The starting design is an antibody Fv set against a SET domain-containing protein from Pseudomonadota. Its long CDR-H3 loop lies across the middle of the site, with the other heavy-chain loops and light-chain CDR-L1 and CDR-L3 around it. Every structure and outcome here is a computer prediction, and nothing has been measured.

Target: MTIQSPSVYIKDTGTTKGRGAYASRPHAKGETVEACPVVLFTGSYTSIPEEVRKLLFNWGVLAHTTSGHCLALGYGSMYNHENPANMRYEADVELRLLRFVAIRDIAADEELTVNYNAVGGGHVSERDTWFTGQGVEPYAAESDA

Starting design: VH: QVQLVQSGAEVKKPGSSVKVSCKASGGSIIDMYLSWVRQAPGQGLEWMGWIIPVEDKTNYAQKFQGRVIITADESSNTAYMELNSLKSEDTAVYYCAKDELINDPDSPHLGTLVLYIWGQGTMVTVSS VL: DIVLTQTPLSLPVSLGDQASISCRSSQSLLNSDGNTYLHWYLQKPGQSPKLLIYKVSNRLSGVPDRFSGSGSGTDFTLKISRVEAEDLGVYFCSQLGDGLRSTFGAGTKLELK

Here is the predicted structure of the unmutated complex.
């Protein structure tokens, strides 16, 4: 399998989020935006340096186990949180990839986001106020009335 | 806000089947991890299985393997749990529940998977 | 399959008492990643279960500090330092195992004497 560079660029968001990843071109719903090779960590979480821990994904959940963490190479660690987000992610266990997939049409120059509180990143989650100070603001939906 | 709203109570005879629905709002069911959990009167919680609709995968507790079918329909934003060959001991409240990742303040990216959003429950009574 | 055994099944208390609820697992819940995926839920009468504590000892945001969880390996405890009326209901421990398969204890009913 050949992995091509993604159509993604990085810039300062001008917010407490810091840097963000943006679409260089439109992406259709269902399109793979980036396929990221992963570095897997299967040992104790606390043995991993703190700055690396901040970047890890829960590989175990994605692979349907209870353990394992991964560092997504490429831009995988650069996608900011949004609720709802415009991408989901999934593990390709055989190829050891984390695949970021558009869940709606994404315009060029739109920020590419995942939901840190949703398994697989894409769907709406309950509001989570602990994100304050991480550069990420949880999305809270208006009343559904 | 994500909400899960289940179908109404059902009374069934032994040997029949029941199909309970779980309609999601505030989010798309195709992207959710959903479990079904039941609770017999005066008893504890019993996990029945999960569905990951976007992966088209299910996993069932051994006790229910062969009797339970969990499905999801993206167009109606609804999950279903069908339990076949009903017996009196299947009398219970049936819940659907959505998983979420709960992040520690010190580990914002490494969420813990928990059953966080629960439907209101559906009473299924199996009697002759 | 992992079995969670809770004791006691019923715990009568007076308001202001300390309460202690035990959950015992049929095998160690210590994960190779160093975490223990043992959680506690409260189900109030007529309501769905609500998460209180995740990974043994971590209180969910909004859960009062009178709730504390502890334990390791096969033995786990939920304590309430001073029981209030809003704490009454049934407490369940749960674990998440391989294959993302959950199991629950039978529950402990916290009720007034």
């Amino acid at each position: 399998m050949t992995i091509q560079s993604p159509s993604v660029y990085i810039k300062d968001t001008g917010t407490t989020k810091g840097r963000g990843a943006y679409a260089s071109r439109p992406h259709a719903k269902g399109e793979t935006v980036e396929a990221c090779p992963v570095v897997l960590f299967t040992g104790s979480y606390t043995s991993i340096p703190e700055e690396v821990r901040k970047l890890l994904f829960n590989w175990g959940v994605l692979a349907h186990t209870t353990s394992g963490h991964c560092l997504a190479l490429g831009y995988g660690s650069m996608y900011n949180h949004e609720n709802p987000a415009n991408m989901r992610y999934e593990a390709d266990v055989e190829l050891r990839l984390l695949r970021f997939v558009a869940i709606r049409d994404i315009a060029a120059d739109e920020e590419l986001t995942v939901n840190y509180n949703a398994v697989g990143g894409g769907h709406v989650s309950e509001r989570d106020t602990w994100f304050t100070g991480q550069g990420v603001e949880p999305y809270a939906a208006e009343s559904d009335a | 806000q994500v909400q899960l709203v289940q179908s109404g109570a059902e009374v069934k005879k032994p040997g029949s089947s029941v199909k309970v629905s779980c309609k999601a709002s505030g989010g798309s069911i195709i992207d959710m991890y959903l479990s079904w959990v039941r609770q017999a009167p005066g008893q504890g919680l019993e996990w029945m299985g999960w569905i990951i609709p976007v992966e088209d995968k299910t996993n069932y507790a051994q006790k229910f393997q062969g009797r339970v079918i969990i499905t999801a329909d993206e167009s109606s934003n609804t999950a279903y749990m069908e339990l076949n060959s009903l017996k009196s001991e299947d009398t219970a409240v049936y819940y659907c529940a959505k998983d979420e990742l709960i992040n520690d303040p010190d580990s914002p990216h490494l969420g813990t998977l928990v059953l966080y959003i629960w439907g209101q429950g559906t009473m299924v009574t199996v009697s002759s | 399959d992992i079995v969670l055994t809770q004791t006691p099944l019923s715990l009568p208390v007076s308001l202001g008492d300390q309460a202690s609820i035990s959950c015992r697992s049929s095998q160690s819940l210590l994960n190779s990643d160093g975490n223990t995926y043992l959680h506690w839920y409260l189900q109030k009468p007529g309501q769905s279960p609500k998460l209180l504590i995740y990974k043994v000892s971590n209180r969910l945001s909004g859960v009062p500090d009178r709730f504390s969880g502890s334990g390791s390996g096969t033995d786990f405890t939920l304590k309430i330092s001073r029981v209030e009326a809003e704490d009454l209901g049934v407490y369940f421990c749960s674990q998440l195992g391989d294959g993302l398969r959950s199991t629950f204890g039978a529950g402990t009913k916290l009720e007034l004497k």

Numbering runs sequentially along each chain, and residues without a heavy-chain or light-chain label belong to the target. CDR-H3 reaches Y45, F57, Y116, N117 and E126, while CDR-H2 and CDR-L3 meet H64, and CDR-L1 lies against T66 and S67. Each step starts from the best design so far, the baseline.

Step 1. Do heavy-chain Y116V and light-chain D98W and L100F leave binding intact? The tyrosine rests on E126, the aspartate grazes H64 through T66, and the leucine sits against V61 and H64.

Result: No, predicted binding is badly impaired. No reliable pose emerges, so the contacts cannot tell us why.

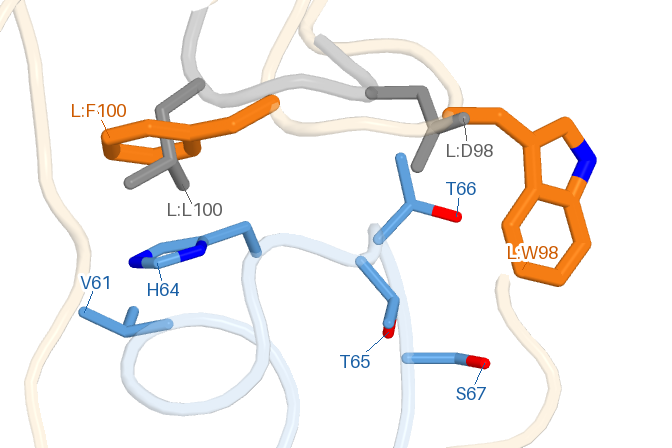
Light-chain D98W and L100F near V61, H64 and T66, with old side chains gray, new ones orange and target residues blue. These views use one predicted model apiece and draw its polar contacts as dashes; a bond that most other predictions lack is treated as absent in the text.

Step 2. Heavy-chain K98 hydrogen-bonds to H123, heavy-chain P108 touches Q134, and light-chain L100 meets V61 and H64. True or false: heavy-chain K98N and P108F with light-chain L100W would outperform the baseline?

Result: False, the variant is predicted to underperform. Its placement is uncertain. An aromatic ring may be too bulky at light-chain 100, though neither step isolates that change.

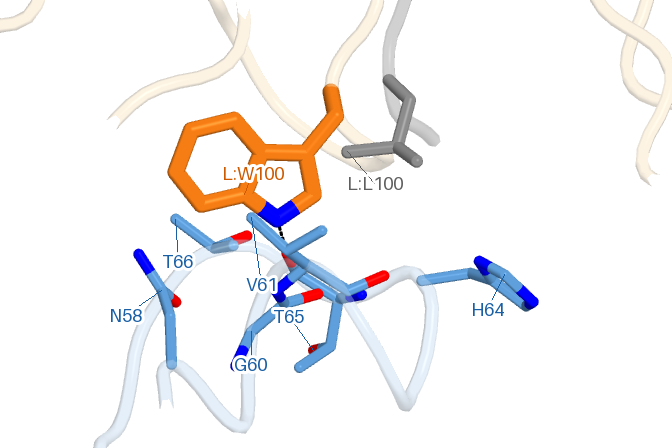
Light-chain L100W beside V61, H64 and T65.

Step 3. Would you keep or drop heavy-chain S28Y and D104N with light-chain D33N? Only the light-chain aspartate has steady contacts, pairing backbones with Y45 and touching S67 and H69.

Result: Drop them; predicted binding suffers greatly. Both aspartate changes remove negative charge, but without a dependable pose the cause stays open.

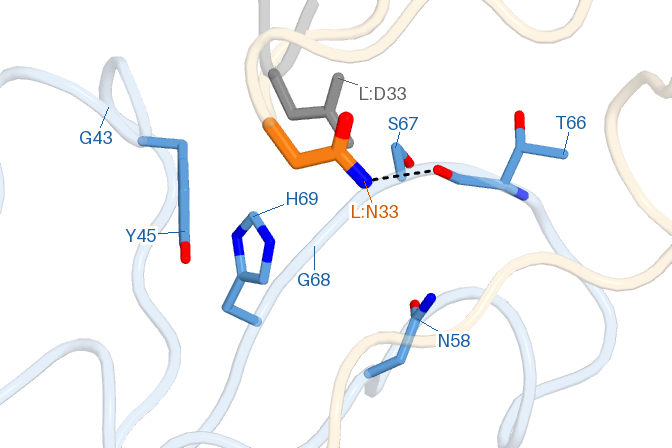
Light-chain D33N beside Y45, S67 and H69.

Step 4. Can you tell me whether heavy-chain H109K and L110H make binding less or more avid? The histidine lies against K54 and Y116, bonding to the K54 backbone, and the leucine nestles among Y45, F57, N58 and H69.

Result: More avid, as modelled, so both enter the baseline. The lysine lies along L55, F57 and Y116. The new histidine retains the leucine's neighbours and adds a hydrogen bond to H69. Packing combined with a polar partner plausibly helps, although the two changes cannot be separated.

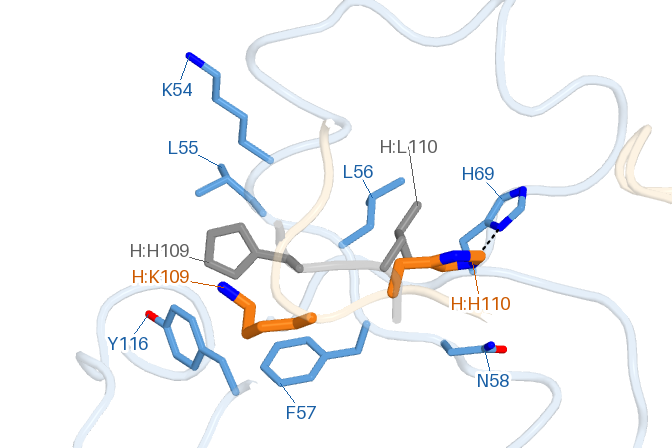
Heavy-chain H109K and L110H among L55, F57, H69 and Y116.

Step 5. Does binding survive heavy-chain E100Q and light-chain G97D? In this baseline the glutamate only brushes N117, and the glycine T66.

Result: No, it is predicted to weaken sharply. No trustworthy pose explains this, though a glycine's position may have little room for a side chain.

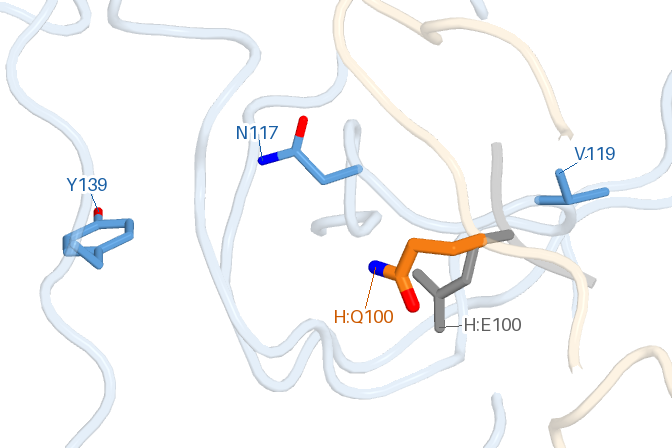
Heavy-chain E100Q near N117 and V119.

Step 6. True or false: heavy-chain E100V and D106W with light-chain L96N would beat the baseline? The glutamate skims N117, the aspartate forms a salt bridge with R53, and the leucine leans on T66.

Result: False, the prediction falls far short. Tryptophan meets Y45 and R53 but cannot supply the salt bridge, and the valine and asparagine find no steady partner. The antibody shifts and CDR-L1 loses hydrogen bonds to T66 and Y45, which probably adds to the cost.

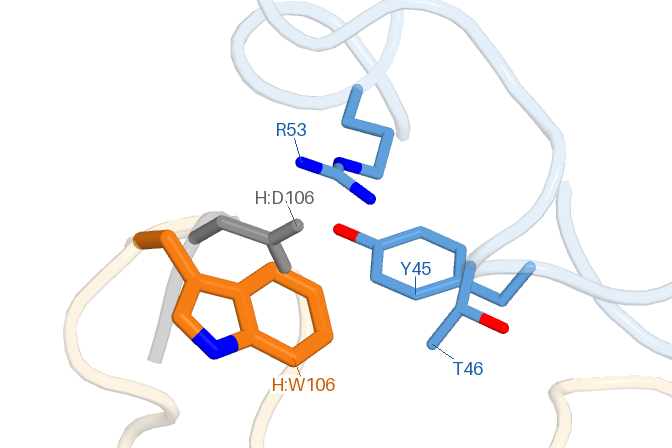
Heavy-chain D106W beside Y45 and R53.

Step 7. Heavy-chain D106R reverses the charge paired with R53, and light-chain G97Q enlarges the glycine grazing T66. Keep or drop?

Result: Drop; computed binding suffers heavily. The arginine bridges to E50 but sits near positive R53, while the glutamine makes no lasting contact. That repulsion, plus lost light-chain hydrogen bonds to T66 and H64, may outweigh the new bridge.

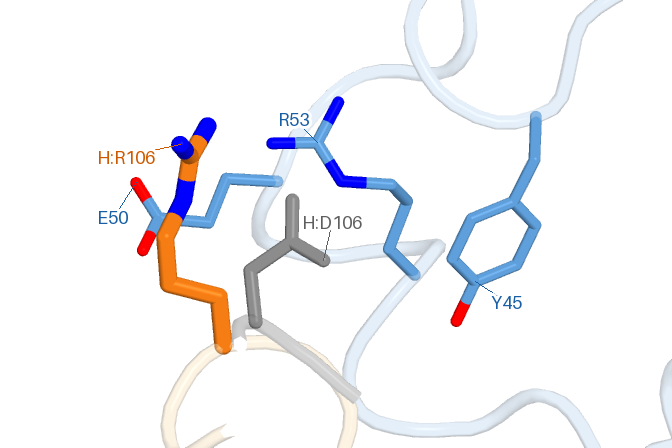
Heavy-chain D106R near E50 and R53.

Step 8. Would you expect less or more avid binding from heavy-chain I52R and L101G with light-chain S32Y? The isoleucine touches H64, the leucine touches V119, and the serine skims G43, S44 and S67.

Result: More avid, by prediction, and all three carry forward. The arginine hydrogen-bonds to the G120 backbone despite nearby positive R88, the glycine pairs backbones with N117, and the tyrosine only brushes G43 and S67. Heavy-chain D31 also gains contact with R88, G121 and G122, so a closer heavy-chain fit may be responsible.

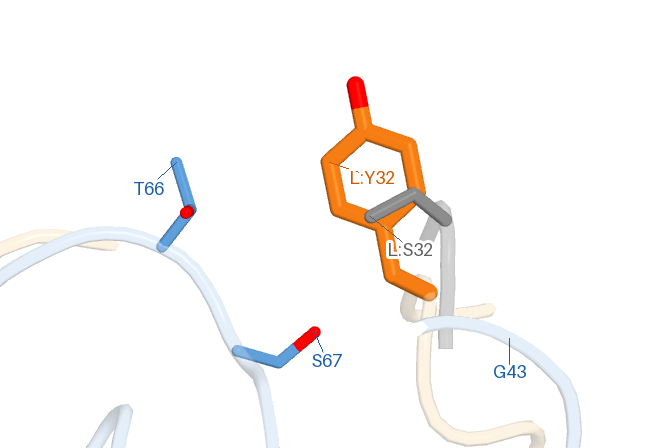
Light-chain S32Y near G43 and S67.

Step 9. Do light-chain Y32W, Y37D and L60W leave binding intact? The first tyrosine grazes G43 and S67, the second grazes N58, and the leucine rests on R127.

Result: Yes, and predicted binding improves, making this the baseline. Light-chain W32 spreads over F41, T42, G43, Y45, S67 and H69. Light-chain W60 stays on R127, and the aspartate has no steady partner. A broad ring covering a partly aromatic patch is the likeliest reason, though it is not tested alone.

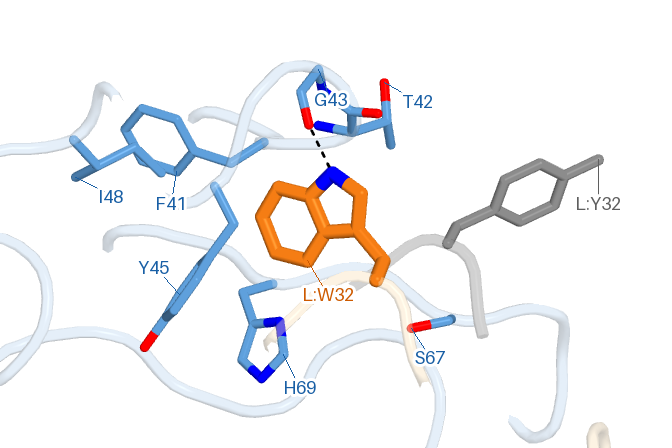
Light-chain Y32W among F41, T42, Y45 and H69.

Step 10. True or false: heavy-chain N103R, S107A and H110N would outperform the baseline? The asparagine hydrogen-bonds to N117 and the Y116 backbone, the serine brushes R53, and the histidine touches L56 and bonds to H69.

Result: False, they underperform in the prediction. The arginine lies on Y116 and W130, the alanine makes no steady contact, and the new asparagine bonds to the N58 backbone. These contacts apparently do not repay the lost hydrogen bonds to Y116, N117 and H69.

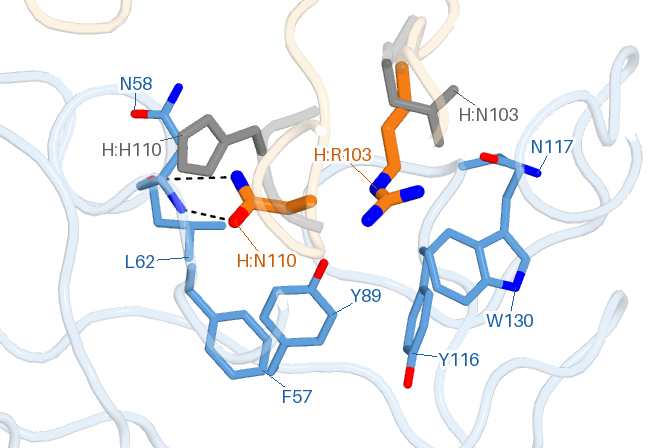
Heavy-chain H110N and N103R near N58, Y116, N117 and W130, with the old binder laid onto the new pose.

Step 11. Would you keep or drop heavy-chain N103W with light-chain N31T? The first asparagine bonds to Y116 and N117, while the second scarcely reaches S67.

Result: Drop the pair; modelled binding is far weaker. Tryptophan settles against W130 and Q134, and threonine still only grazes S67. Again, bulk at heavy-chain 103 seems a poor substitute for well-placed hydrogen bonds.

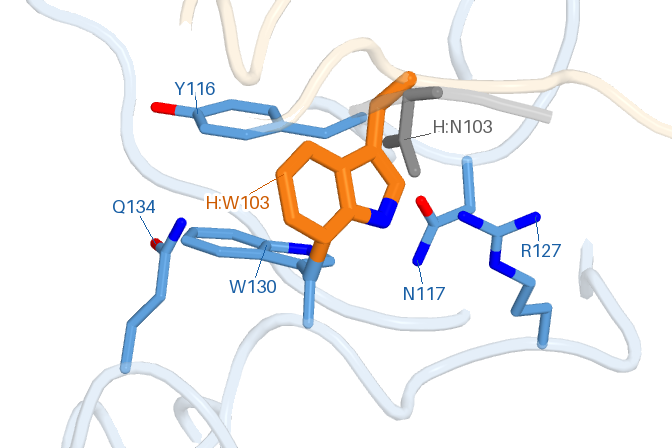
Heavy-chain N103W near Y116, N117, W130 and Q134.

Step 12. Is binding less or more avid with heavy-chain Y33N and R52W plus light-chain W60D? The tyrosine bonds to H64 and touches V119, the arginine now just skims V119 and G120, and the tryptophan rests on R127.

Result: Much less avid, as computed. The new tryptophan meets H64 and the aspartate forms a salt bridge with R127, but the asparagine loses H64 and hardly reaches V119. Giving up the tyrosine's ring and hydrogen bond may cost more than the bridge returns.

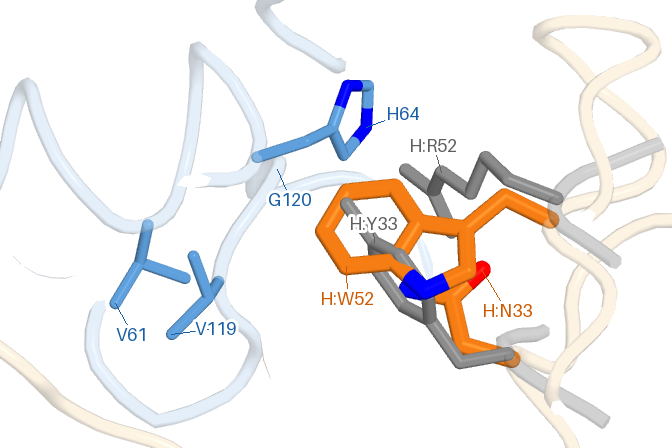
Heavy-chain R52W and Y33N near H64, V119 and G120.

Step 13. Does binding hold up under heavy-chain P108L and K109V? The proline sits against K54 and Y116, and the lysine runs along F57 and Y116 to bond with the S77 backbone.

Result: No, predicted binding is severely impaired, and the pose is unresolved. Valine lacks lysine's reach and amine, and removing proline may loosen the loop, but these explanations are conjecture.

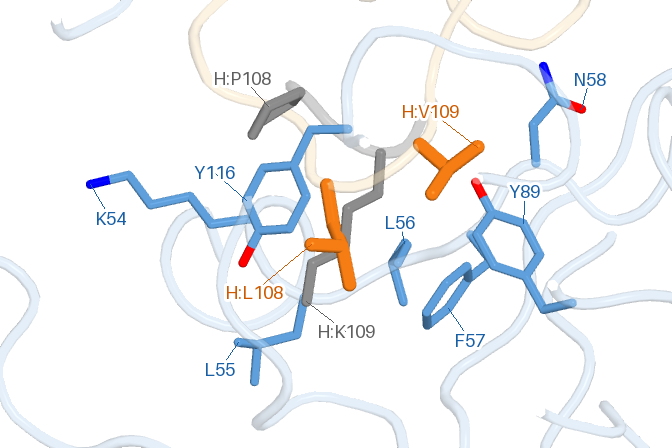
Heavy-chain K109V and P108L near K54, F57 and Y116.

Step 14. Light-chain Y54, in the framework, brushes R127, and light-chain L100 touches V61. True or false: light-chain Y54W and L100I would surpass the baseline?

Result: False, the variant is predicted to trail far behind. Tryptophan finds no steady contact, and isoleucine meets H64 instead of V61. The antibody shifts and heavy-chain Y33 loses H64, suggesting that even conservative changes can unsettle the other chain.

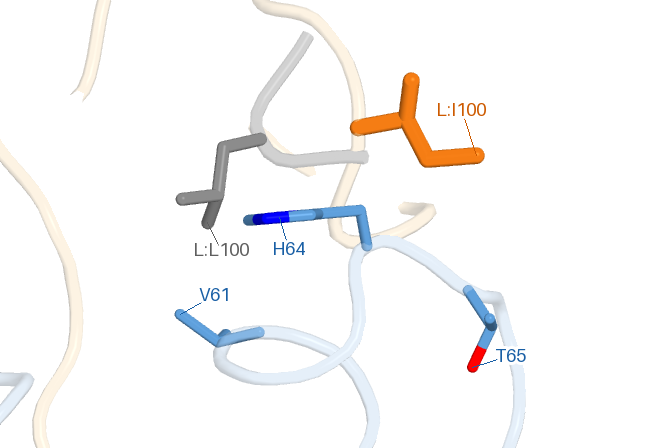
Light-chain L100I beside V61 and H64.

Step 15. Keep or drop heavy-chain R52L and D106Q with light-chain D33Y? The arginine grazes V119 and G120, the heavy-chain aspartate now lies near negative E50, and the light-chain aspartate touches Y45 and H69.

Result: Drop them; expected binding falls steeply. Glutamine removes the repulsion and its backbone bonds to Y45, but leucine merely brushes H64 and tyrosine keeps only Y45. Heavy-chain G101 and N103 both lose their bonds to N117, a plausible source of the damage.

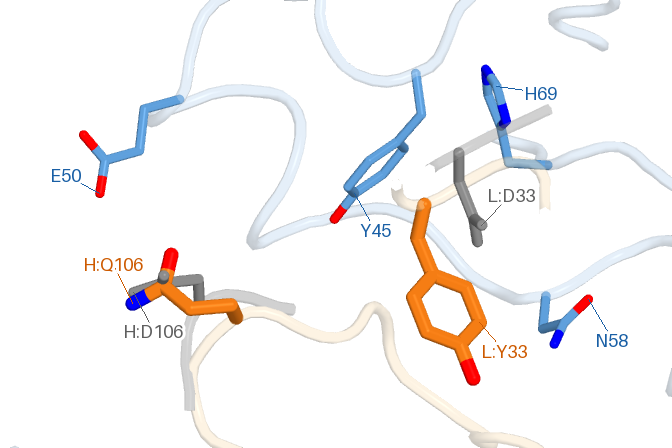
Heavy-chain D106Q and light-chain D33Y near Y45, E50 and H69.

Step 16. May I ask whether heavy-chain D31M and W50R with light-chain D33K give less or more avid binding? The heavy-chain aspartate bonds through its backbone to H123, the tryptophan rests on H64, and the light-chain aspartate meets Y45 and H69.

Result: Far less avid, by prediction. In a shifted pose, methionine pairs backbones with V124, arginine has no steady partner, and lysine retains only Y45. Heavy-chain Y33 also leaves H64, so losing the aromatic rings around that histidine may be to blame.

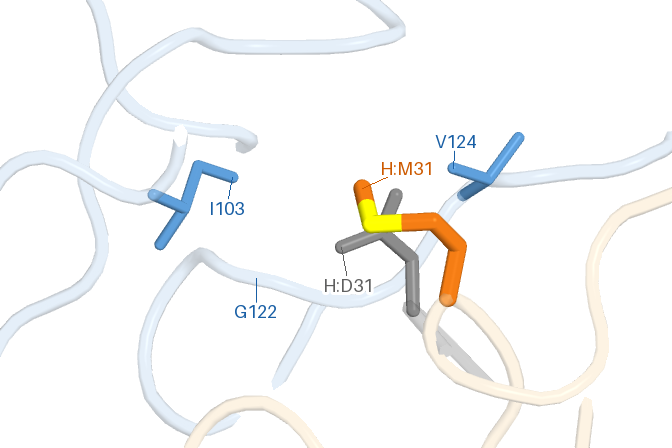
Heavy-chain D31M near G122 and V124, with the old binder laid onto the new pose.

The best design is therefore the one from step 9, predicted to bind far better than the start. It carries heavy-chain I52R, L101G, H109K and L110H, and light-chain S32W, Y37D and L60W.

Final design: VH: QVQLVQSGAEVKKPGSSVKVSCKASGGSIIDMYLSWVRQAPGQGLEWMGWIRPVEDKTNYAQKFQGRVIITADESSNTAYMELNSLKSEDTAVYYCAKDEGINDPDSPKHGTLVLYIWGQGTMVTVSS VL: DIVLTQTPLSLPVSLGDQASISCRSSQSLLNWDGNTDLHWYLQKPGQSPKLLIYKVSNRWSGVPDRFSGSGSGTDFTLKISRVEAEDLGVYFCSQLGDGLRSTFGAGTKLELK

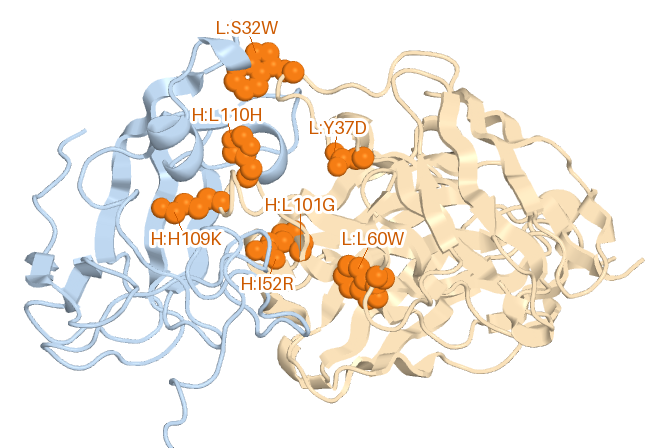
The final complex, with the target pale blue, the binder pale orange and side chains that differ from the start as orange spheres.

So what does this target want? Every step combines changes, so preferences at single positions are inferences. In CDR-H3, the predictions favor packing joined to specific hydrogen bonds: a long lysine at heavy-chain 109 running past F57 and Y116 to S77, a histidine at heavy-chain 110 for H69, and a glycine and a small amide at heavy-chain 101 and 103 for N117. Around that loop they favor aromatic rings, with light-chain W32 over the F41 and Y45 patch and heavy-chain Y33 and W50 against H64. They also favor retaining leucine at light-chain 100, against V61, and the acidic residues at heavy-chain 100 and 106 and light-chain 33.

The predictions disfavor bulk at heavy-chain 103 and light-chain 97, aromatic rings at light-chain 100, and large hydrophobic replacements for heavy-chain P108. They also argue against gaining a salt bridge or relieving a repulsion at the price of the hydrogen bonds to H64 or N117.